The target is the RlpA-like protein double-psi beta-barrel domain-containing protein from Botryobasidium botryosum FD-172 SS1.

Target sequence: MFKNTLALVTLSTLAGLGASQIVGDITLYQLTYPESIHCGWSCPISGEWASVPQEIFDSYGCGVLVRLTYETAPFPTTVAPICDICTTCTDAEWEAPPVVFGELQHGTAPSLAVEYDI

Starting binder sequence: LFIQVFVATVLRMLKEAKSKKEEALIIDVYSAFMDYVKENGKIPTLEDLGFESEELRETFDEIMAQTAIDMPEYMLKEYGIDLNQ

A model of the two together, with the target as the first chain:
Amino acid sequence: MFKNTLALVTLSTLAGLGASQIVGDITLYQLTYPESIHCGWSCPISGEWASVPQEIFDSYGCGVLVRLTYETAPFPTTVAPICDICTTCTDAEWEAPPVVFGELQHGTAPSLAVEYDI
Amino acid sequence: LFIQVFVATVLRMLKEAKSKKEEALIIDVYSAFMDYVKENGKIPTLEDLGFESEELRETFDEIMAQTAIDMPEYMLKEYGIDLNQ
Repeated sequence: MFKNTLALVTLSTLAGLGASQIVGDITLYQLTYPESIHCGWSCPISGEWASVPQEIFDSYGCGVLVRLTYETAPFPTTVAPICDICTTCTDAEWEAPPVVFGELQHGTAPSLAVEYDI
Repeated sequence: LFIQVFVATVLRMLKEAKSKKEEALIIDVYSAFMDYVKENGKIPTLEDLGFESEELRETFDEIMAQTAIDMPEYMLKEYGIDLNQ
């Protein structure tokens, strides 16, 4: 019975080509309140949203929910929609207003090591 | 404005969700709502979204009702429109 040898090769190929893992490690910076945001129509005025690099924004667009987890115990987590484009960020740098930043960290750190999950 | 309050209400309801099932229902309704708005430029009715599940229909109605309840407080807190009576 030959039940899995060829399947292993095929599965490896599919995993290499079709994988769209929506998890990553980033540095989250606190942004100051901009006068306008790209997705203003879908975004809480409170600032409960995220500003993402262009490549991430191009993939998902306005209003897509992301889960952010601070990578320091006790691993606080929050959910926020994508609302703006951080044109100055690298692919591993996101920004969020103080309300999101404060849900993850109570101190005065200028940036946080965060895992995102879409 | 309505969509902004809707999103804020969804985020609050997600924080208050007591089960993974409740959370998943809220996320599914949110996603369908936002997809409709992106595609059509207007706020959907329940019929526009066409949910086949009774649970999804009930979740949509609950979120819309909560959005309407949250609207006055949202206007006060976020826009500084204070009715101080």

All structures and binding effects described here are computed and would need confirmation by experiment.

## Variant 1: E78M

E78M, in binder helix 3, is predicted to be neutral. The glutamate rests against target S46, whereas the methionine only grazes target I45. Trading a charged side chain and its contact for a marginal hydrophobic one brings no evident gain, and the starting design remains the parent.

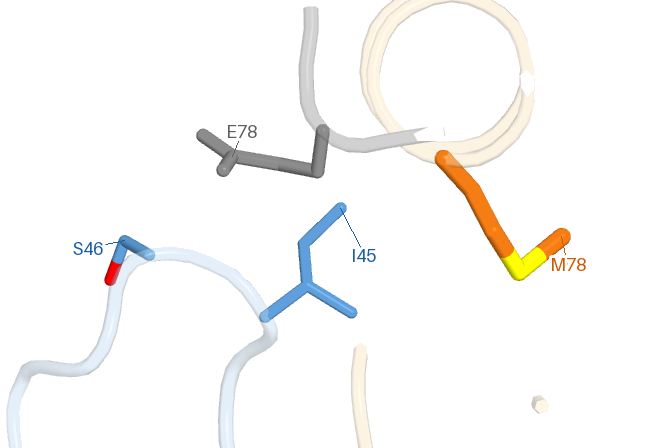
E78M beside target I45 and S46, with the old side chain in gray, the new one in orange and target residues in blue. Dashes in these pictures mark polar contacts in a single prediction; the text follows the consensus of the predictions, so the two can differ.

## Variant 2: R12Q/K20S

R12Q/K20S scores level with the parent and is not kept. The edits remove positive charges from helices 1 and 2, but neither position touches the target consistently before or after, which probably explains the indifference.

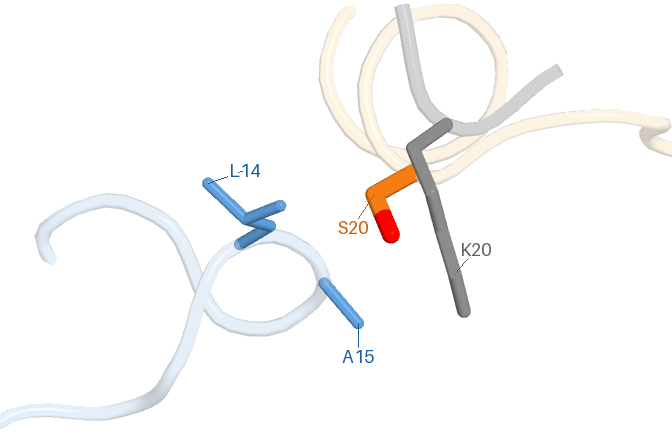
K20S, shown with target L14 and A15.

## Variant 3: I3R/L14M/Y30F

Predicted affinity falls sharply with I3R/L14M/Y30F, which is discarded. In the parent, I3 in helix 1 lies against target W41, and L14 skims target L65 and V79. Y30, in helix 2, contacts target G63 and L65 and hydrogen-bonds to the G63 backbone. Arginine brings charge to a hydrophobic contact and phenylalanine lacks the bonding hydroxyl, but the variant cannot be placed reliably on the target, so the cause is unresolved.

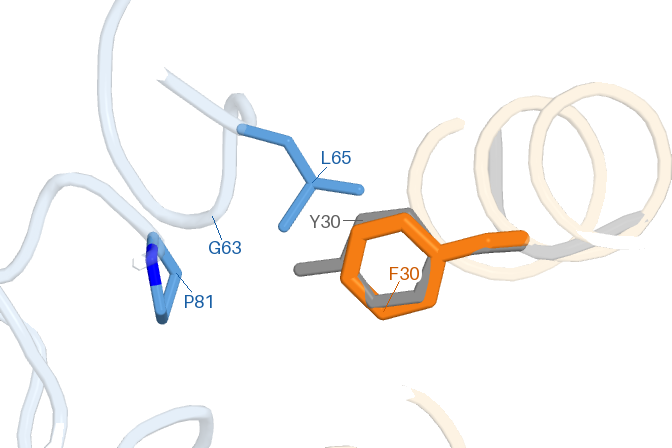
Y30F near target G63, L65 and P81, with the variant laid onto the parent's pose.

## Variant 4: A8S

A8S, in helix 1, leaves predicted affinity essentially unchanged and is not adopted. Alanine only brushes target P44, while serine hydrogen-bonds to the backbone of target I45 and S46. A small polar group suits this loop geometrically, although the new bonds may do little more than repay the cost of displacing water.

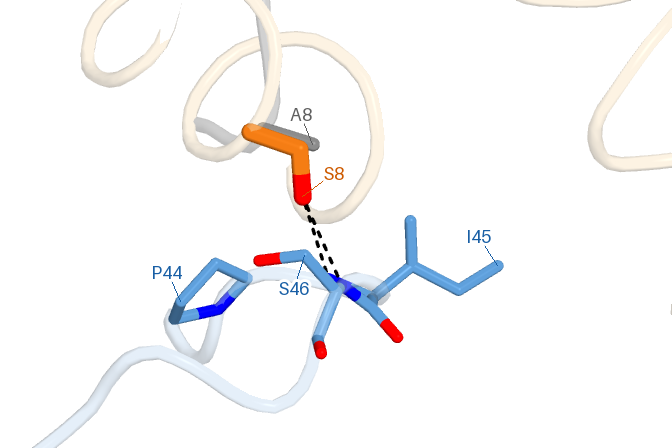
A8S with target P44, I45 and S46, the old binder laid onto the new pose.

## Variant 5: E39K/Y74L

The pair E39K/Y74L is predicted to be neutral, so the parent stands. The charge reversal in helix 2 involves no lasting target contact. In helix 3, leucine preserves the tyrosine's contact with target I45 but cannot hydrogen-bond to its backbone, suggesting that this bond is dispensable.

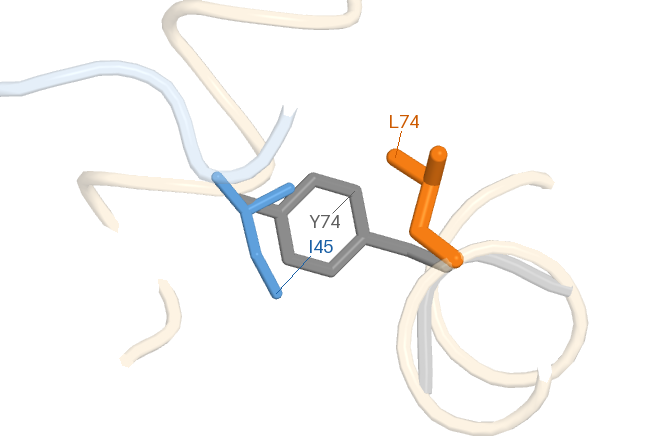
Y74L against target I45, the old binder laid onto the new pose.

## Variant 6: I27L/Y30H/Y79M

I27L/Y30H/Y79M scores about the same as the parent and is set aside. In helix 2, position 27 stays at the fringe of target L65, and H30 retains contact with L65 while losing both the contact and the hydrogen bond with target G63. In helix 3, M79 gives up the tyrosine's contact with target I45. These losses appear tolerable, so the missing G63 bond alone is unlikely to explain variant 3.

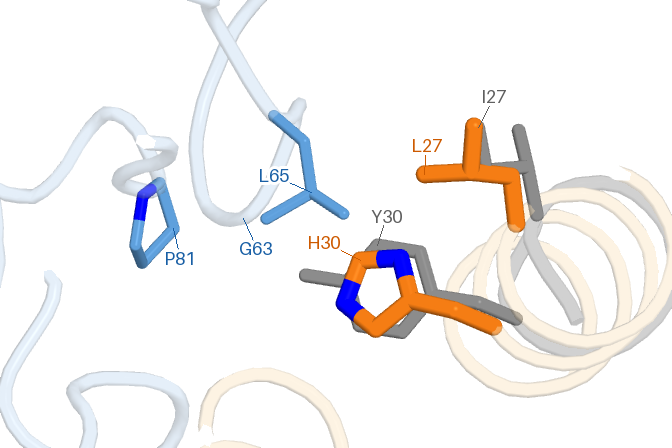
Y30H and I27L beside target G63, L65 and P81.

## Variant 7: L1Q/A8D

L1Q/A8D is predicted to boost binding and becomes the parent. At the binder's N terminus, Q1 lightly touches target W41, where leucine made no persistent contact. D8 nestles against target P44, I45 and S46, hydrogen-bonding to the backbone of I45 and S46 and to the S46 side chain. Binder L14 also settles against target V79. The close fit of aspartate plausibly outweighs repulsion from nearby target E48, although the two edits are not separated.

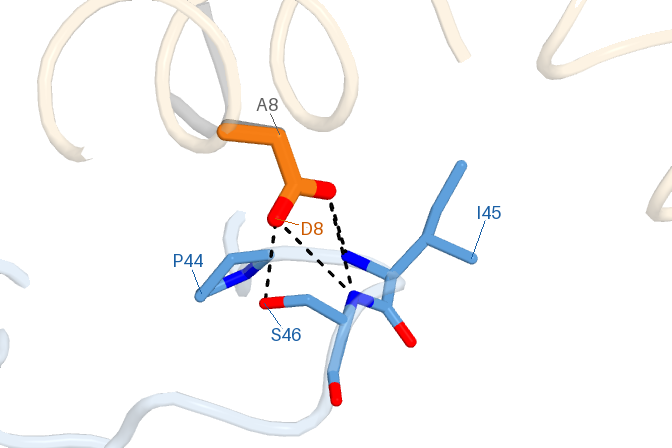
A8D with target P44, I45 and S46.

## Variant 8: Q4L/K15G/M34Q

Q4L/K15G/M34Q is predicted to be strongly deleterious and is dropped. In helix 1, Q4 contacts target W41, C43 and I45 and hydrogen-bonds to the C43 backbone, whereas leucine keeps only the I45 contact. Glycine at 15 abolishes the salt bridges to target E48 and E103 and may weaken the helix.

In helix 2, Q34 meets target W41, where methionine grazed target S42. Binder Y79 gains contact with target I45, but D8 loses its hold on P44 and I45. The lost salt bridges are a plausible cause, though not an isolated one.

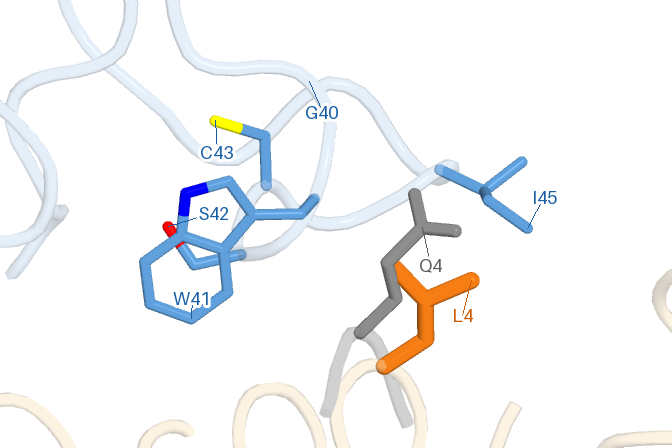
Q4L among target G40, W41, S42, C43 and I45.

## Variant 9: I3V

With I3V, in helix 1, predicted affinity holds steady, and the parent is retained. Isoleucine sits against target W41, while the shorter valine makes only glancing contact with W41 and S42. The position seems to tolerate a smaller hydrophobic side chain.

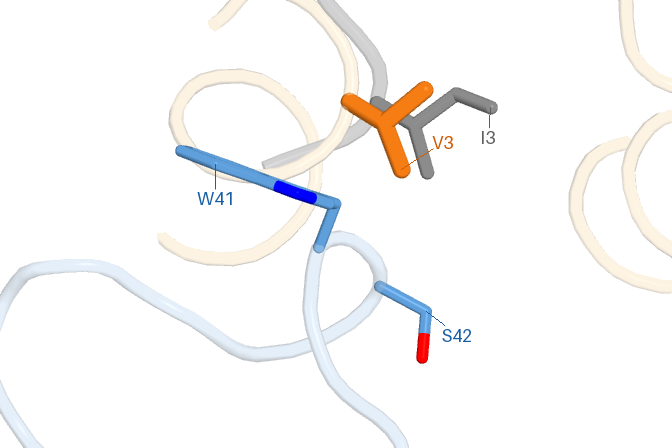
I3V next to target W41 and S42.

## Variant 10: Q4P

Q4P is predicted to stabilize the complex and is carried forward. Proline keeps the contact with target I45 but gives up those with W41 and C43, including the backbone hydrogen bond, so the contacts do not explain the gain. Proline is often well accommodated in the first turn of a helix, and it may stiffen the start of helix 1 in a suitable shape.

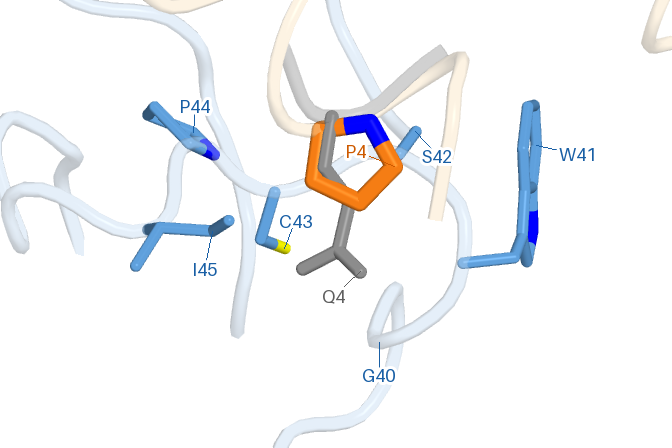
Q4P along the target loop from G40 to I45.

## Variant 11: E78M

On the current parent, E78M is again predicted to be neutral and is not retained. Methionine now lies more fully against target I45, which glutamate only skims. Extra hydrophobic contact from this part of helix 3 apparently adds little.

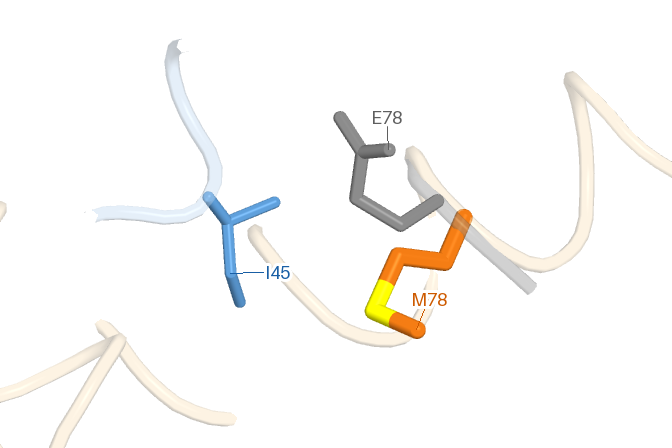
E78M with target I45, the old binder laid onto the new pose.

## Variant 12: V7L/K38A

V7L/K38A scores far below the parent and is discarded. In helix 1, V7 fits against target P44, and the larger leucine extends to S42 and C43 as well. In helix 2, alanine removes the lysine's contact with target W41 and its hydrogen bond to the target C62 backbone. The binder shifts, and its I3 and M34 also lose W41. Crowding at 7, lost anchoring at 38, or both could be responsible.

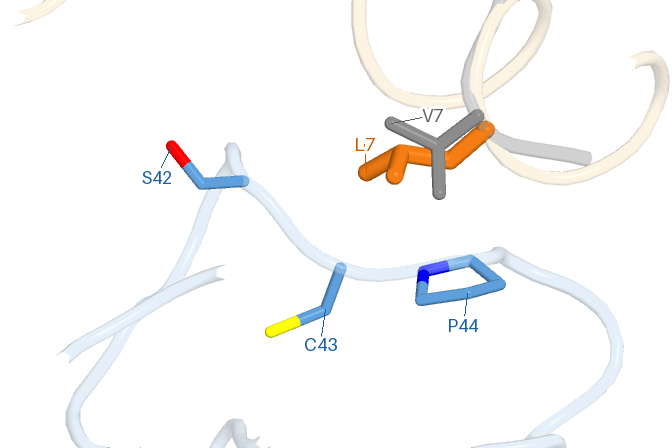
V7L with target S42, C43 and P44, the old binder laid onto the new pose.

## Variant 13: D8G

D8G is predicted to diminish binding, and the parent keeps its aspartate. Glycine loses all the contacts and hydrogen bonds with target P44, I45 and S46. Relief of repulsion from target E48 apparently does not compensate, and glycine's flexibility may also loosen helix 1.

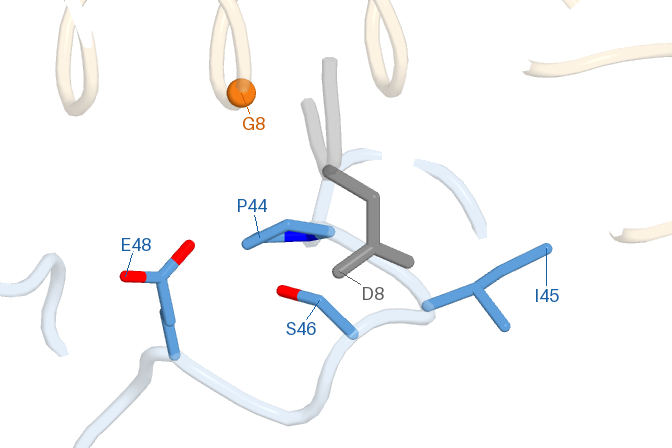
D8G facing target P44, I45, S46 and E48.

## Variant 14: D8I/K15N

D8I/K15N is predicted to destabilize the complex severely and is not pursued. Isoleucine touches target P44, but its side chain cannot hydrogen-bond to the loop. Asparagine, short and uncharged, loses the salt bridges to target E48 and E103. Binder P4, L11 and K38 also lose contact with target I45, P44 and W41, respectively. Both polar attachments of helix 1 disappear together, so their shares of the loss are unknown.

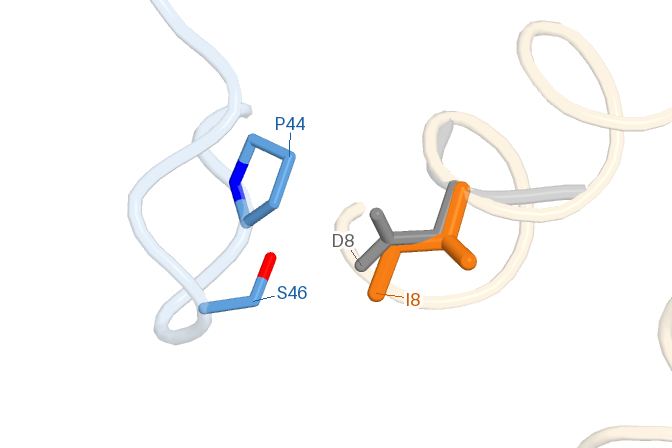
D8I with target P44 and S46, the old binder laid onto the new pose.

## Variant 15: P4Y

Predicted affinity falls steeply with P4Y, so proline stays. Tyrosine leaves target I45 to contact G40 and W41 and hydrogen-bond to the G40 backbone. Meanwhile, binder D8 loses its contact and hydrogen bonds with target S46. The bulky ring probably disturbs the seating of helix 1, at a cost that its new contacts cannot recover.

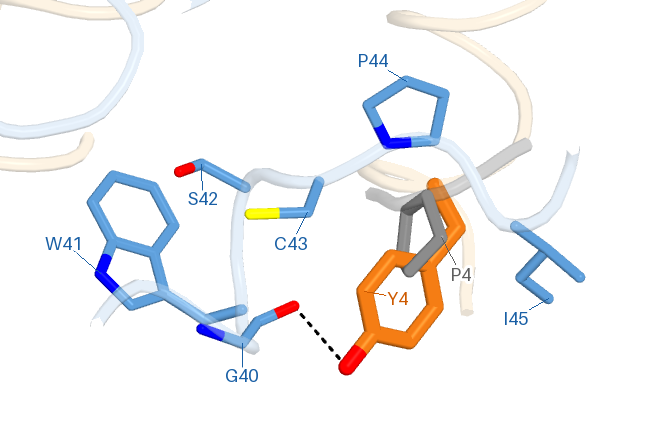
P4Y along the target loop from G40 to I45.

## Variant 16: D8S/V37K/P72A

D8S/V37K/P72A scores above the parent and replaces it. Serine is less closely packed than aspartate but keeps the hydrogen bonds to target I45 and S46, without placing a negative charge near target E48. In helix 2, K37 loses the valine's contact with target W41, as does the neighboring K38. Position 72, in helix 3, makes no lasting target contact as either residue.

Binder P4 gains a backbone-to-backbone hydrogen bond with target I45, and binder V5 now lies against that residue. Reduced repulsion and a better-seated helix 1 may contribute, but serine alone was neutral in variant 4, and no single edit can be credited.

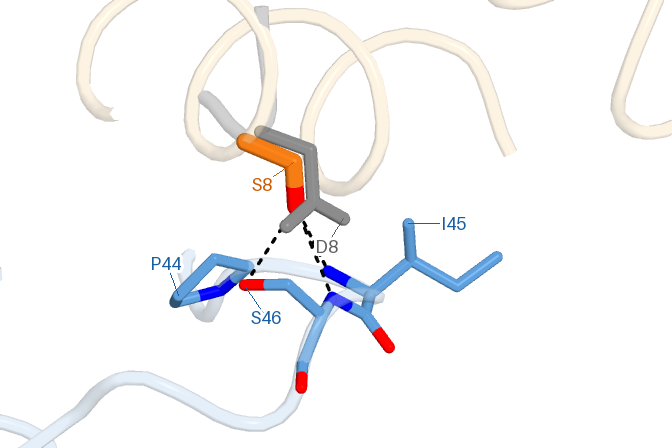
D8S with target P44, I45 and S46, the old binder laid onto the new pose.

## Final design and target preferences

Variant 16 is the best design overall. It carries L1Q/Q4P/A8S/V37K/P72A relative to the start and is predicted to bind far better, with a confidently modelled interface.

Final binder sequence: QFIPVFVSTVLRMLKEAKSKKEEALIIDVYSAFMDYKKENGKIPTLEDLGFESEELRETFDEIMAQTAIDMAEYMLKEYGIDLNQ

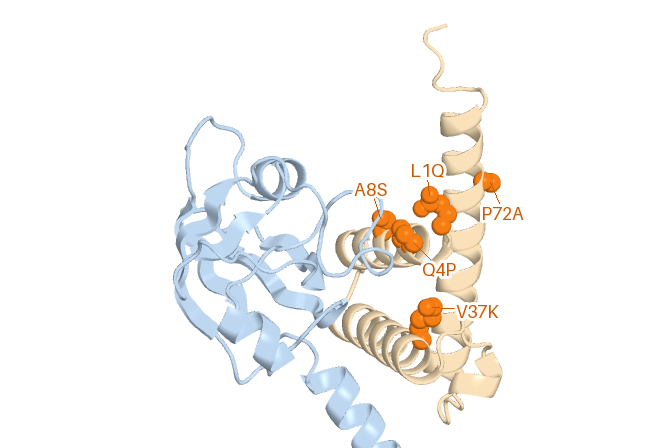
The final complex, with the target in pale blue, the binder in pale orange and side chains that differ from the start as orange spheres.

The predictions favor a binder whose first helix sits closely along the target loop from W41 to S46. They favor proline at binder position 4, against target W41 and I45, and a small hydrogen-bonding side chain at 8, serine or aspartate, facing I45 and S46. Hydrophobic residues fill out this face: I3 against target W41 and S42, V5 against I45, V7 against P44, L11 against P44, E48, V79 and P81, and L14 against V79. Binder K15 supplies a positive charge for target E48 and E103. Both variants lacking it score far lower, although each carries other edits.

In helix 2, binder Y30 covers target G63 and L65, M34 meets target S42, and E23 forms a salt bridge with target R67. Helix 3 contributes Y74 against target I45 and appears more permissive.

The predictions argue most directly against tyrosine at position 4 and glycine at 8. With less certainty, because the edits came in combination, they also disfavor a hydrophobic branch at 8, loss of the charge at 15, enlarging V7 while truncating K38, and the combination I3R/L14M/Y30F.